Nanobody design against a Flavobacteriales ATP-binding cassette domain-containing protein

Target sequence: MLEIKNLQVEFRNQKVLNGVDLSLKQGSIIGILGKNGAGKTTLFDTLYQNNSFSGNINWQGKSLKRSLVSYLETENYFYPYITGQEYLSYFSGQNESDVKEVTEKFHLPLEKYVQYYSSGMKKKLALIGMLMLDKPVNILDEPFNGVDFEGVHILYDIIKQLKSENKVVIISSHIIETLFHTCDKIAVLKNGRIEKIYEKEEFNGLNTLKF

Starting nanobody, numbered sequentially along the chain: QVQLVESGGGLVQAGGSLRLSCAASGNISRAIGYGWYRQTPGSQRELVATILYRSGGEAGNTNYVDSVKGRFTISGDNAKNTVYLQMSSLKPEDTAVYYCNLHQPKPFSTSLDDYWGQGTQVTVSS

A model of the two together, with the target as the first chain:
């Protein structure tokens, strides 16, 4: 269980997160919905332990450690002249059975330089790297942004696989249909707080929101 | 944190040579390589050369953009945490601020940190 209690983050004397409360069981997928500037990226950076914060972030009753989190950022940067296989070797020493299975499914040209991959191929590669980390808490910041039709389906399969492995998945997306398709719950973040959590049966109520 | 300090820039005539150095310090144990980039005002930084150390303990793999092949050489001294760019047969179009970039994966992230030095000016007169 991941438990976030009264999470507050201040930057330059401005509160960006102002009392976030969330509890997530293993095998849960939650979507974070909110306008730009609502605090989504700050929440993810804080869960990844990039920010000072007050409140509590607990995993299984103990403070969450960065080593328990995998983080797919909105933009993924790749070193020039690095092959797909060289990129994946950053993550060597993790569960190789998951890597082999996913790699076979996605048919990436691992011998070629990542700089020549399409944006969808780059997302696939980054997602394989995230799977190799094999962490219980998985943060996906705008993972569908800029992804073609094939890439979206691959992302759906990966997210479903993480849930089936009893992991926590936290997703942001400005494309609400992707959240409807993947999430068990959707939390609306507004003014640095969780305003409401919608259960799957309530998702139709989100269609009436105007941002 | 990580600090990168470039040195060795200056004014040189066309056909001349310079050797740039970049000394890295701080938490660099996860580094997999270095890059040299350059930038003119109003333009984006462009890659010049890379060195990647990941091939089983061998000396680093180097790559160069076409405009500098045969003229520039990237090398490293891991004992000093330093990377070098030996520039020869310099042309006026090589005039730029040269930046060192450490390539180090973020821990437990699918992205990379963006570690840059302050830059060193290279000016090649005709």
């Amino acid at each position: 269980m991941l438990e976030i209690k009264n999470l507050q983050v201040e930057f330059r004397n401005q509160k960006v997160l102002n009392g976030v409360d969330l509890s997530l069981k293993q095998g849960s997928i939650i979507g974070i919905l909110g306008k730009n500037g609502a605090g989504k990226t700050t929440l993810f950076d804080t869960l990844y332990q990039n920010n000072s914060f007050s409140g509590n972030i607990n995993w299984q009753g103990k403070s969450l450690k960065r080593s328990l989190v995998s983080y797919l950022e909105t933009e993924n940067y790749f070193y020039p002249y690095i092959t797909g296989q060289e990129y994946l070797s950053y993550f060597s020493g993790q569960n190789e059975s998951d890597v082999k299975e996913v790699t076979e499914k996605f048919h990436l040209p691992l011998e070629k330089y990542v700089q020549y991959y399409s944006s969808g191929m780059k997302k696939k590669l980054a997602l394989i790297g995230m799977l190799m980390l094999d962490k219980p808490v998985n943060i996906l910041d705008e993972p569908f942004n800029g992804v073609d039709f094939e890439g979206v389906h691959i992302l759906y399969d990966i997210i479903k696989q993480l849930k089936s492995e009893n992991k926590v998945v936290i997703i942001s997306s400005h494309i609400i249909e992707t959240l409807f398709h993947t999430c068990d719950k959707i939390a609306v973040l507004k003014n640095g707080r969780i305003e409401k959590i919608y259960e799957k049966e309530e998702f139709n109520g989100l269609n009436t929101l105007k941002f | 944190q990580v600090q990168l300090v470039e040195s060795g820039g200056g004014l040189v005539q066309a056909g001349g040579s310079l050797r740039l150095s970049c000394a890295a310090s701080g938490n660099i144990s996860r580094a997999i390589g270095y890059g040299w980039y350059r930038q003119t005002p109003g333009s984006q930084r462009e890659l010049v050369a890379t060195i990647l150390y990941r091939s089983g303990g061998e000396a680093g793999n180097t790559n160069y953009v076409d405009s500098v092949k045969g003229r520039f050489t990237i090398s490293g001294d891991n004992a000093k945490n330093t990377v070098y760019l030996q520039m020869s047969s310099l042309k006026p179009e090589d005039t730029a601020v040269y930046y060192c970039n450490l390539h180090q994966p973020k821990p437990f992230s699918t992205s990379l940190d963006d570690y840059w030095g302050q830059g060193t000016q290279v000016t090649v007169s005709s």

All structures here were modeled, and every effect on binding is a prediction from them rather than a measurement.

Step 1. R54S/S111H replaced the binder's CDR2 Arg54, which grazed target Glu86, Ser89 and Tyr90, and CDR3 Ser111, which lay against target Glu73. The calculation strongly disfavored the pair, so the starting design remained the baseline. His111 still met Glu73, but binder Phe108 and Ser109 lost hydrogen bonds to target Tyr71 and Glu73, respectively. The larger ring may have displaced the loop.

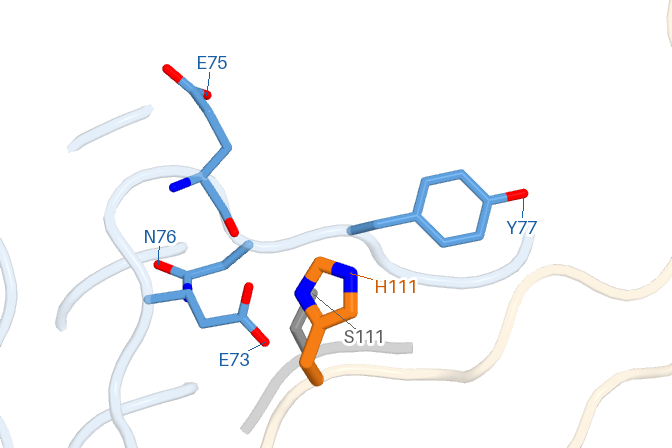
S111H near target Glu73 and Asn76, with the old side chain gray, the new one orange and target residues blue. These views use one predicted model apiece and draw its polar contacts as dashes; the text counts only contacts that most of the models share.

Step 2. P107E/L112R changed CDR3, where Pro107 touched target Arg66 and Leu112 rested on target Tyr77, Phe78 and Tyr79. A predicted gain made this the baseline. Glu107 kept the position's backbone hydrogen bond to target Tyr48, Arg112 retained both tyrosines, and binder Thr110 gained a bond to the target's Glu73 backbone. Removing proline may have let the loop settle, though neither replacement was tested alone.

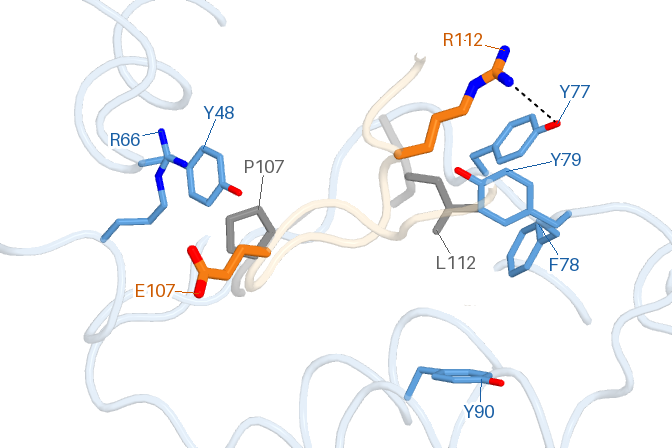
P107E and L112R with target Tyr48, Arg66, Tyr77 and Tyr79.

Step 3. Y53L/H103P altered CDR2 Tyr53, which brushed target Tyr90, and CDR3 His103, which leaned on target Tyr79. The variant scored far below the baseline. Pro103 reached target Tyr77 and Tyr79, but Leu53 found no lasting partner and binder Lys106 lost its salt bridge to target Glu73. Proline's rigid backbone perhaps distorted CDR3.

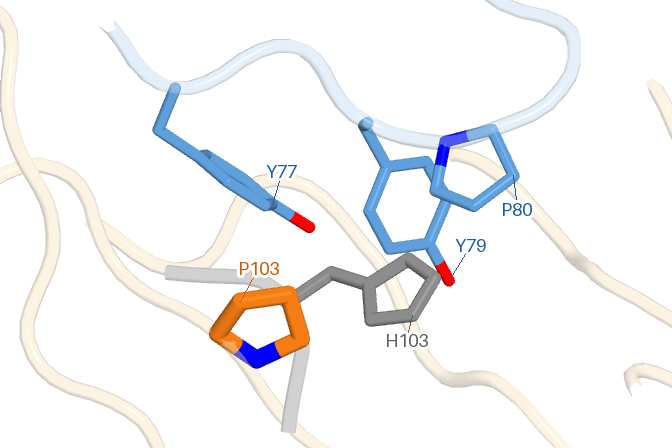
H103P beside target Tyr77, Tyr79 and Pro80.

Step 4. P105M/F108G replaced CDR3 Pro105, in light contact with target Tyr79, and Phe108, which lay across target Arg66, Ser67, Leu133 and Lys135. The result was a poorer predicted binder and was dropped. Met105 reached target Phe91, while Gly108 kept only the backbone bond to target Tyr71. The new hydrophobic contact apparently did not repay the lost packing in this setting.

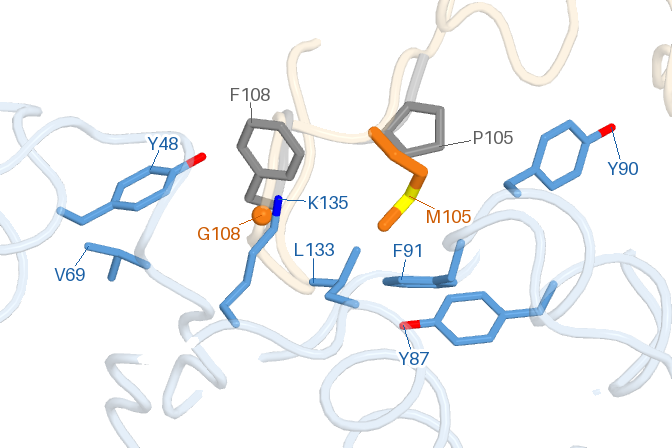
P105M and F108G with target Phe91, Leu133 and Lys135.

Step 5. H103W/F108G/S109K again removed the Phe108 ring, along with His103 on target Tyr79 and Ser109, which touched target Tyr48 and hydrogen-bonded to Glu73. Favored by the calculation, this became the baseline. Trp103 covered target Tyr79 and Pro80. Lys109 ran along target Tyr48 and Tyr71 and formed a salt bridge with Glu73, as binder Lys106 lost its own. Lysine suits such a site, offering a hydrocarbon stem to the rings and a positive tip to the acid. These gains plausibly offset the missing phenylalanine.

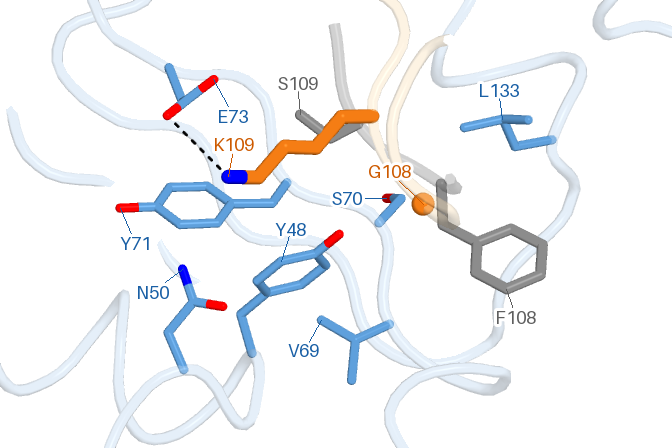
F108G and S109K with target Tyr48, Tyr71 and Glu73.

Step 6. E107G/R112V replaced Glu107, in contact with target Tyr48 and Ser67, and Arg112, which lay on target Tyr77, Phe78 and Tyr79. A large predicted loss left the baseline unchanged. Gly107 made only glancing contacts, Val112 lost Phe78 and a backbone bond to Tyr77, and binder Thr110 let go of target Phe91 and Gly129. Consecutive glycines at 107 and 108 may have made the loop too flexible.

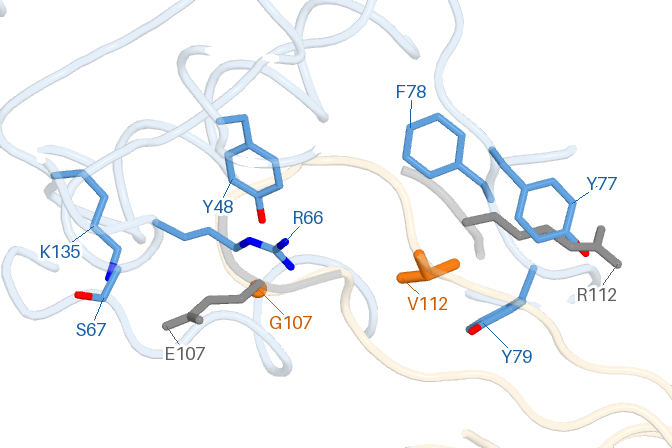
E107G and R112V with target Tyr48, Ser67, Tyr77 and Phe78.

Step 7. I32S/S55G/T110D touched all three CDRs. Ile32 had rested on target Tyr79 and Tyr90, Ser55 had skimmed Tyr90, and Thr110 had bonded to target Tyr87 amid Phe91, Gly129 and Leu133. The variant was expected to be a much weaker binder and was discarded. No reliable binding arrangement emerged, so its contacts were unknown. Burying aspartate's charge among hydrophobic residues was a likely cost, as was losing the isoleucine.

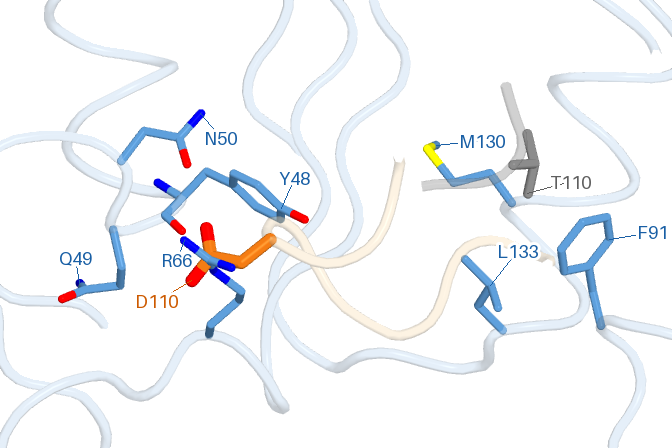
T110D laid onto the earlier design's pose, with target Phe91, Met130 and Leu133.

Step 8. E107W/S111M enlarged Glu107, beside target Tyr48 and Ser67, and Ser111, which hydrogen-bonded to the target's Tyr77 backbone. The pair was heavily disfavored by the calculation. Trp107 met target Leu133 and Met111 lodged among target Phe78, Tyr79, Ile82, Tyr87 and Tyr90, but the binder shifted and Thr110 lost contacts with Tyr87 and Phe91. The added bulk seemingly came at the expense of the existing fit.

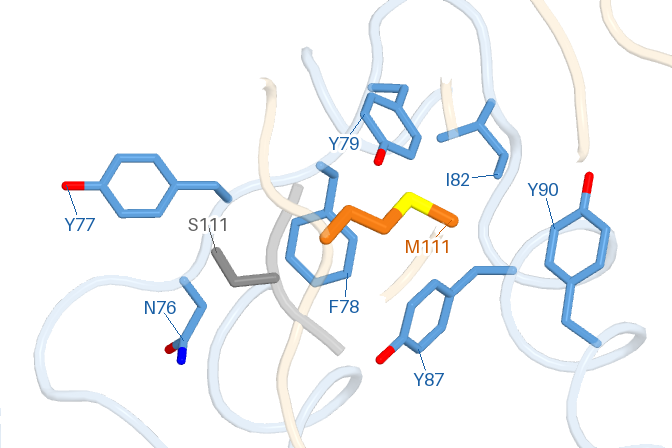
S111M among target Phe78, Tyr79, Ile82, Tyr87 and Tyr90.

Step 9. P105M/K106R/S111N/R112P reworked CDR3. Pro105 had touched target Tyr79 and Phe91, Lys106 had grazed Tyr48, Ser111 had bonded to Tyr77, and Arg112 had covered Tyr77 through Tyr79. This better predicted binder took over as the baseline. Met105 lay on target Tyr90 and Phe91, Arg106 bonded to target Asn50, and Pro112 made little contact. Asn111 hydrogen-bonded to target Glu73 and the backbones of Glu75 and Tyr77. Its compact amide probably suited this polar loop, though the four replacements shared the credit.

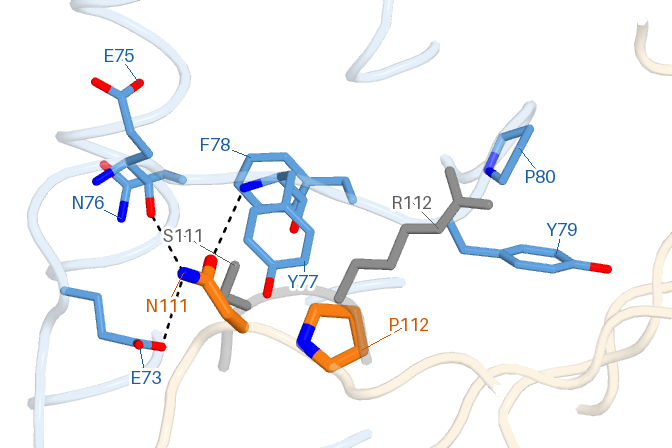
S111N and R112P with target Glu73, Glu75, Asn76 and Tyr77.

Step 10. I51V/G108F changed CDR2 Ile51 and CDR3 Gly108, whose backbones bonded to target Tyr79 and Tyr71, respectively. The design scored well below the baseline. Val51 kept its bond. Phe108 packed against target Tyr48, Arg66 and Ser67, but the Tyr71 bond vanished, as did binder Glu107's bond to Tyr48. A ring that the earlier loop accommodated apparently no longer fitted the remodeled one.

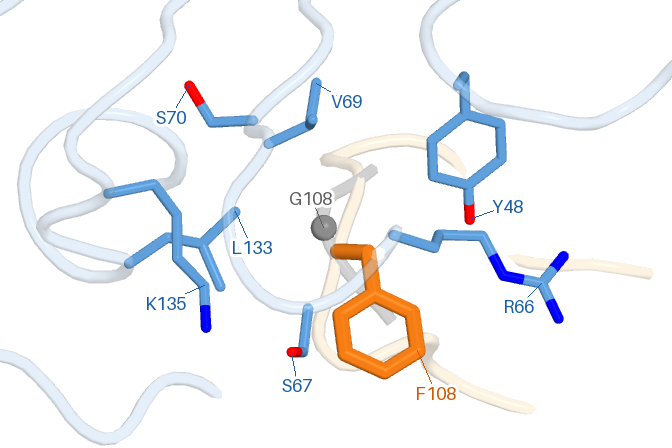
G108F near target Tyr48, Arg66 and Ser67.

Step 11. S55Y/R106Q replaced Ser55, at the edge of target Ser89 and Tyr90, and Arg106, bonded to target Asn50. Predicted binding was essentially unchanged, and the baseline stood. Tyr55 settled on Ser89, while Gln106 gave up the bond. Either both contacts mattered little or their effects canceled.

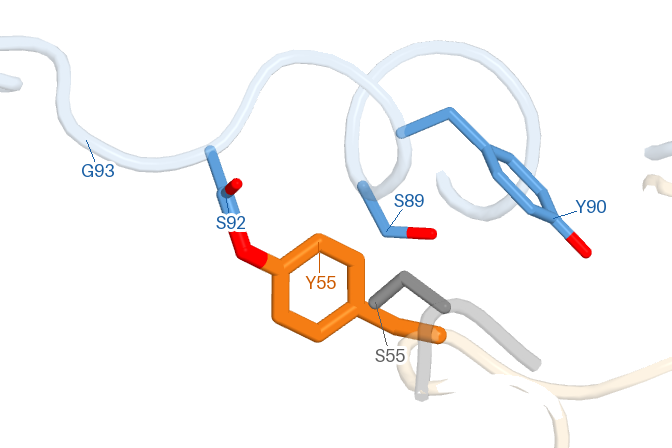
S55Y beside target Ser89 and Tyr90.

Step 12. A31V/R54K/T110M replaced CDR1 Ala31 and CDR2 Arg54, both just reaching target Tyr90, and Thr110, nestled against target Leu72, Ala126 and Met130. The outcome was a predicted loss, and the baseline held. The binder moved, Met110 lay instead on target Phe78, Tyr79 and Tyr87, and binder Tyr34 and Ile51 lost their backbone bonds to Tyr79. Methionine may have been too long to occupy the pocket without disturbing its surroundings.

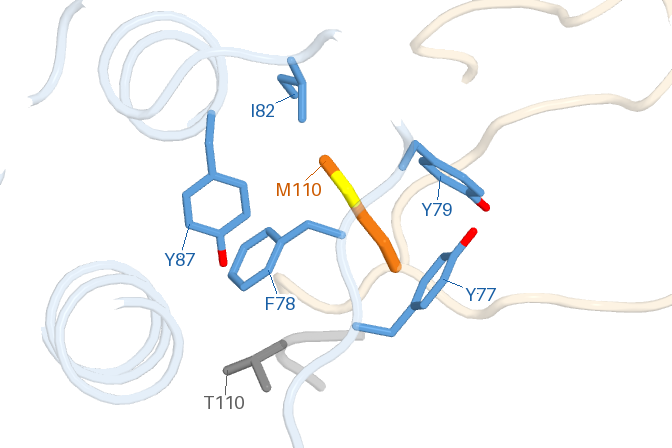
T110M with target Phe78, Tyr79 and Tyr87, the old binder laid onto the new pose.

Step 13. T50P/R54K/N111Y changed CDR2 Thr50 on target Tyr79, Arg54 near target Tyr90, and Asn111 in the target's polar loop. This was a far poorer predicted binder than the baseline. Tyr111 still bonded to target Glu73 but no longer to the Glu75 and Tyr77 backbones. Next to Pro50, binder Ile51 lost its bond to Tyr79. Both losses probably contributed.

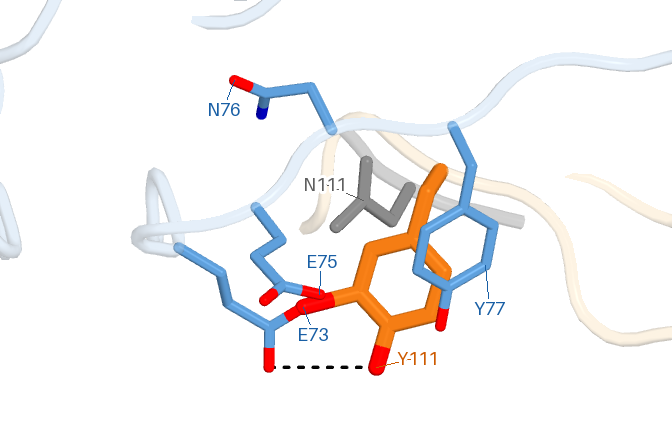
N111Y with target Glu73, Glu75 and Tyr77.

Step 14. G33M/Y53V/K109I/T110M replaced CDR1 Gly33, close to target Tyr79; Tyr53, backbone-bonded to target Tyr90; Lys109, paired with target Glu73; and Thr110 in its pocket. The calculation sharply disfavored the set. Met110 filled the pocket this time and Met33 reached target Tyr79 and Pro80. However, the salt bridge, the Tyr90 bond and the backbone bonds from binder Tyr34 and Ile51 to Tyr79 disappeared. Extra hydrophobic packing seemingly could not replace them.

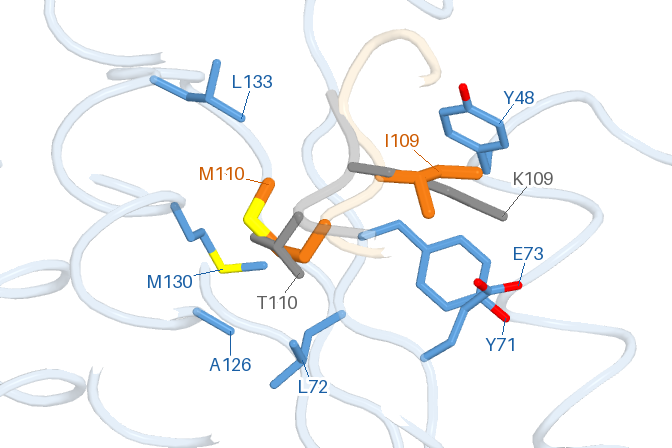
K109I and T110M with target Tyr71, Leu72, Glu73 and Met130.

Step 15. Y53A/R54P/D113Y replaced Tyr53 and Arg54, both at target Tyr90, and CDR3 Asp113, which had no regular partner. The variant scored about level with the baseline and was not adopted. Ala53 only brushed Tyr90, and neither Pro54 nor Tyr113 engaged the target, suggesting that these positions were peripheral.

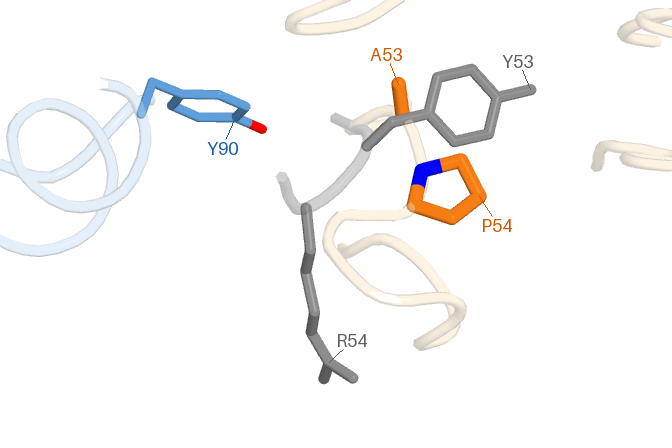
Y53A and R54P near target Tyr90.

The best design came from step 9 and was expected to be a much stronger binder than the start, with a confidently modeled interface. It carried H103W/P105M/K106R/P107E/F108G/S109K/S111N/L112P.

Final sequence: QVQLVESGGGLVQAGGSLRLSCAASGNISRAIGYGWYRQTPGSQRELVATILYRSGGEAGNTNYVDSVKGRFTISGDNAKNTVYLQMSSLKPEDTAVYYCNLWQMREGKTNPDDYWGQGTQVTVSS

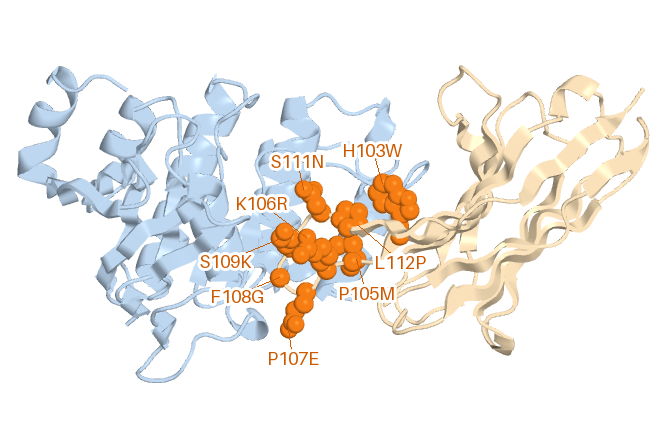
The final complex, with the target pale blue, the binder pale orange and side chains differing from the start as orange spheres.

The predictions favored an interface carried by CDR3, although replacements always came in groups, so individual preferences were inferred. Binder positions 103 and 105 suited tryptophan and methionine, covering the target's Tyr79, Pro80, Tyr90 and Phe91. Position 109 suited lysine against target Glu73, with glycine beside it at 108 bonding to the target's Tyr71 backbone. Position 110 suited a small, uncharged threonine against target Leu72, Ala126 and Met130, and 111 a compact hydrogen-bonding asparagine. Binder Ile32 and the backbones of Tyr34 and Ile51 supported the hold on target Tyr79, while positions 53 to 55, 106 and 113 appeared more tolerant. The predictions argued against aspartate or methionine at 110, bulk at 111, glycine at 107, proline at 50 or 103, and added packing that sacrificed backbone hydrogen bonds.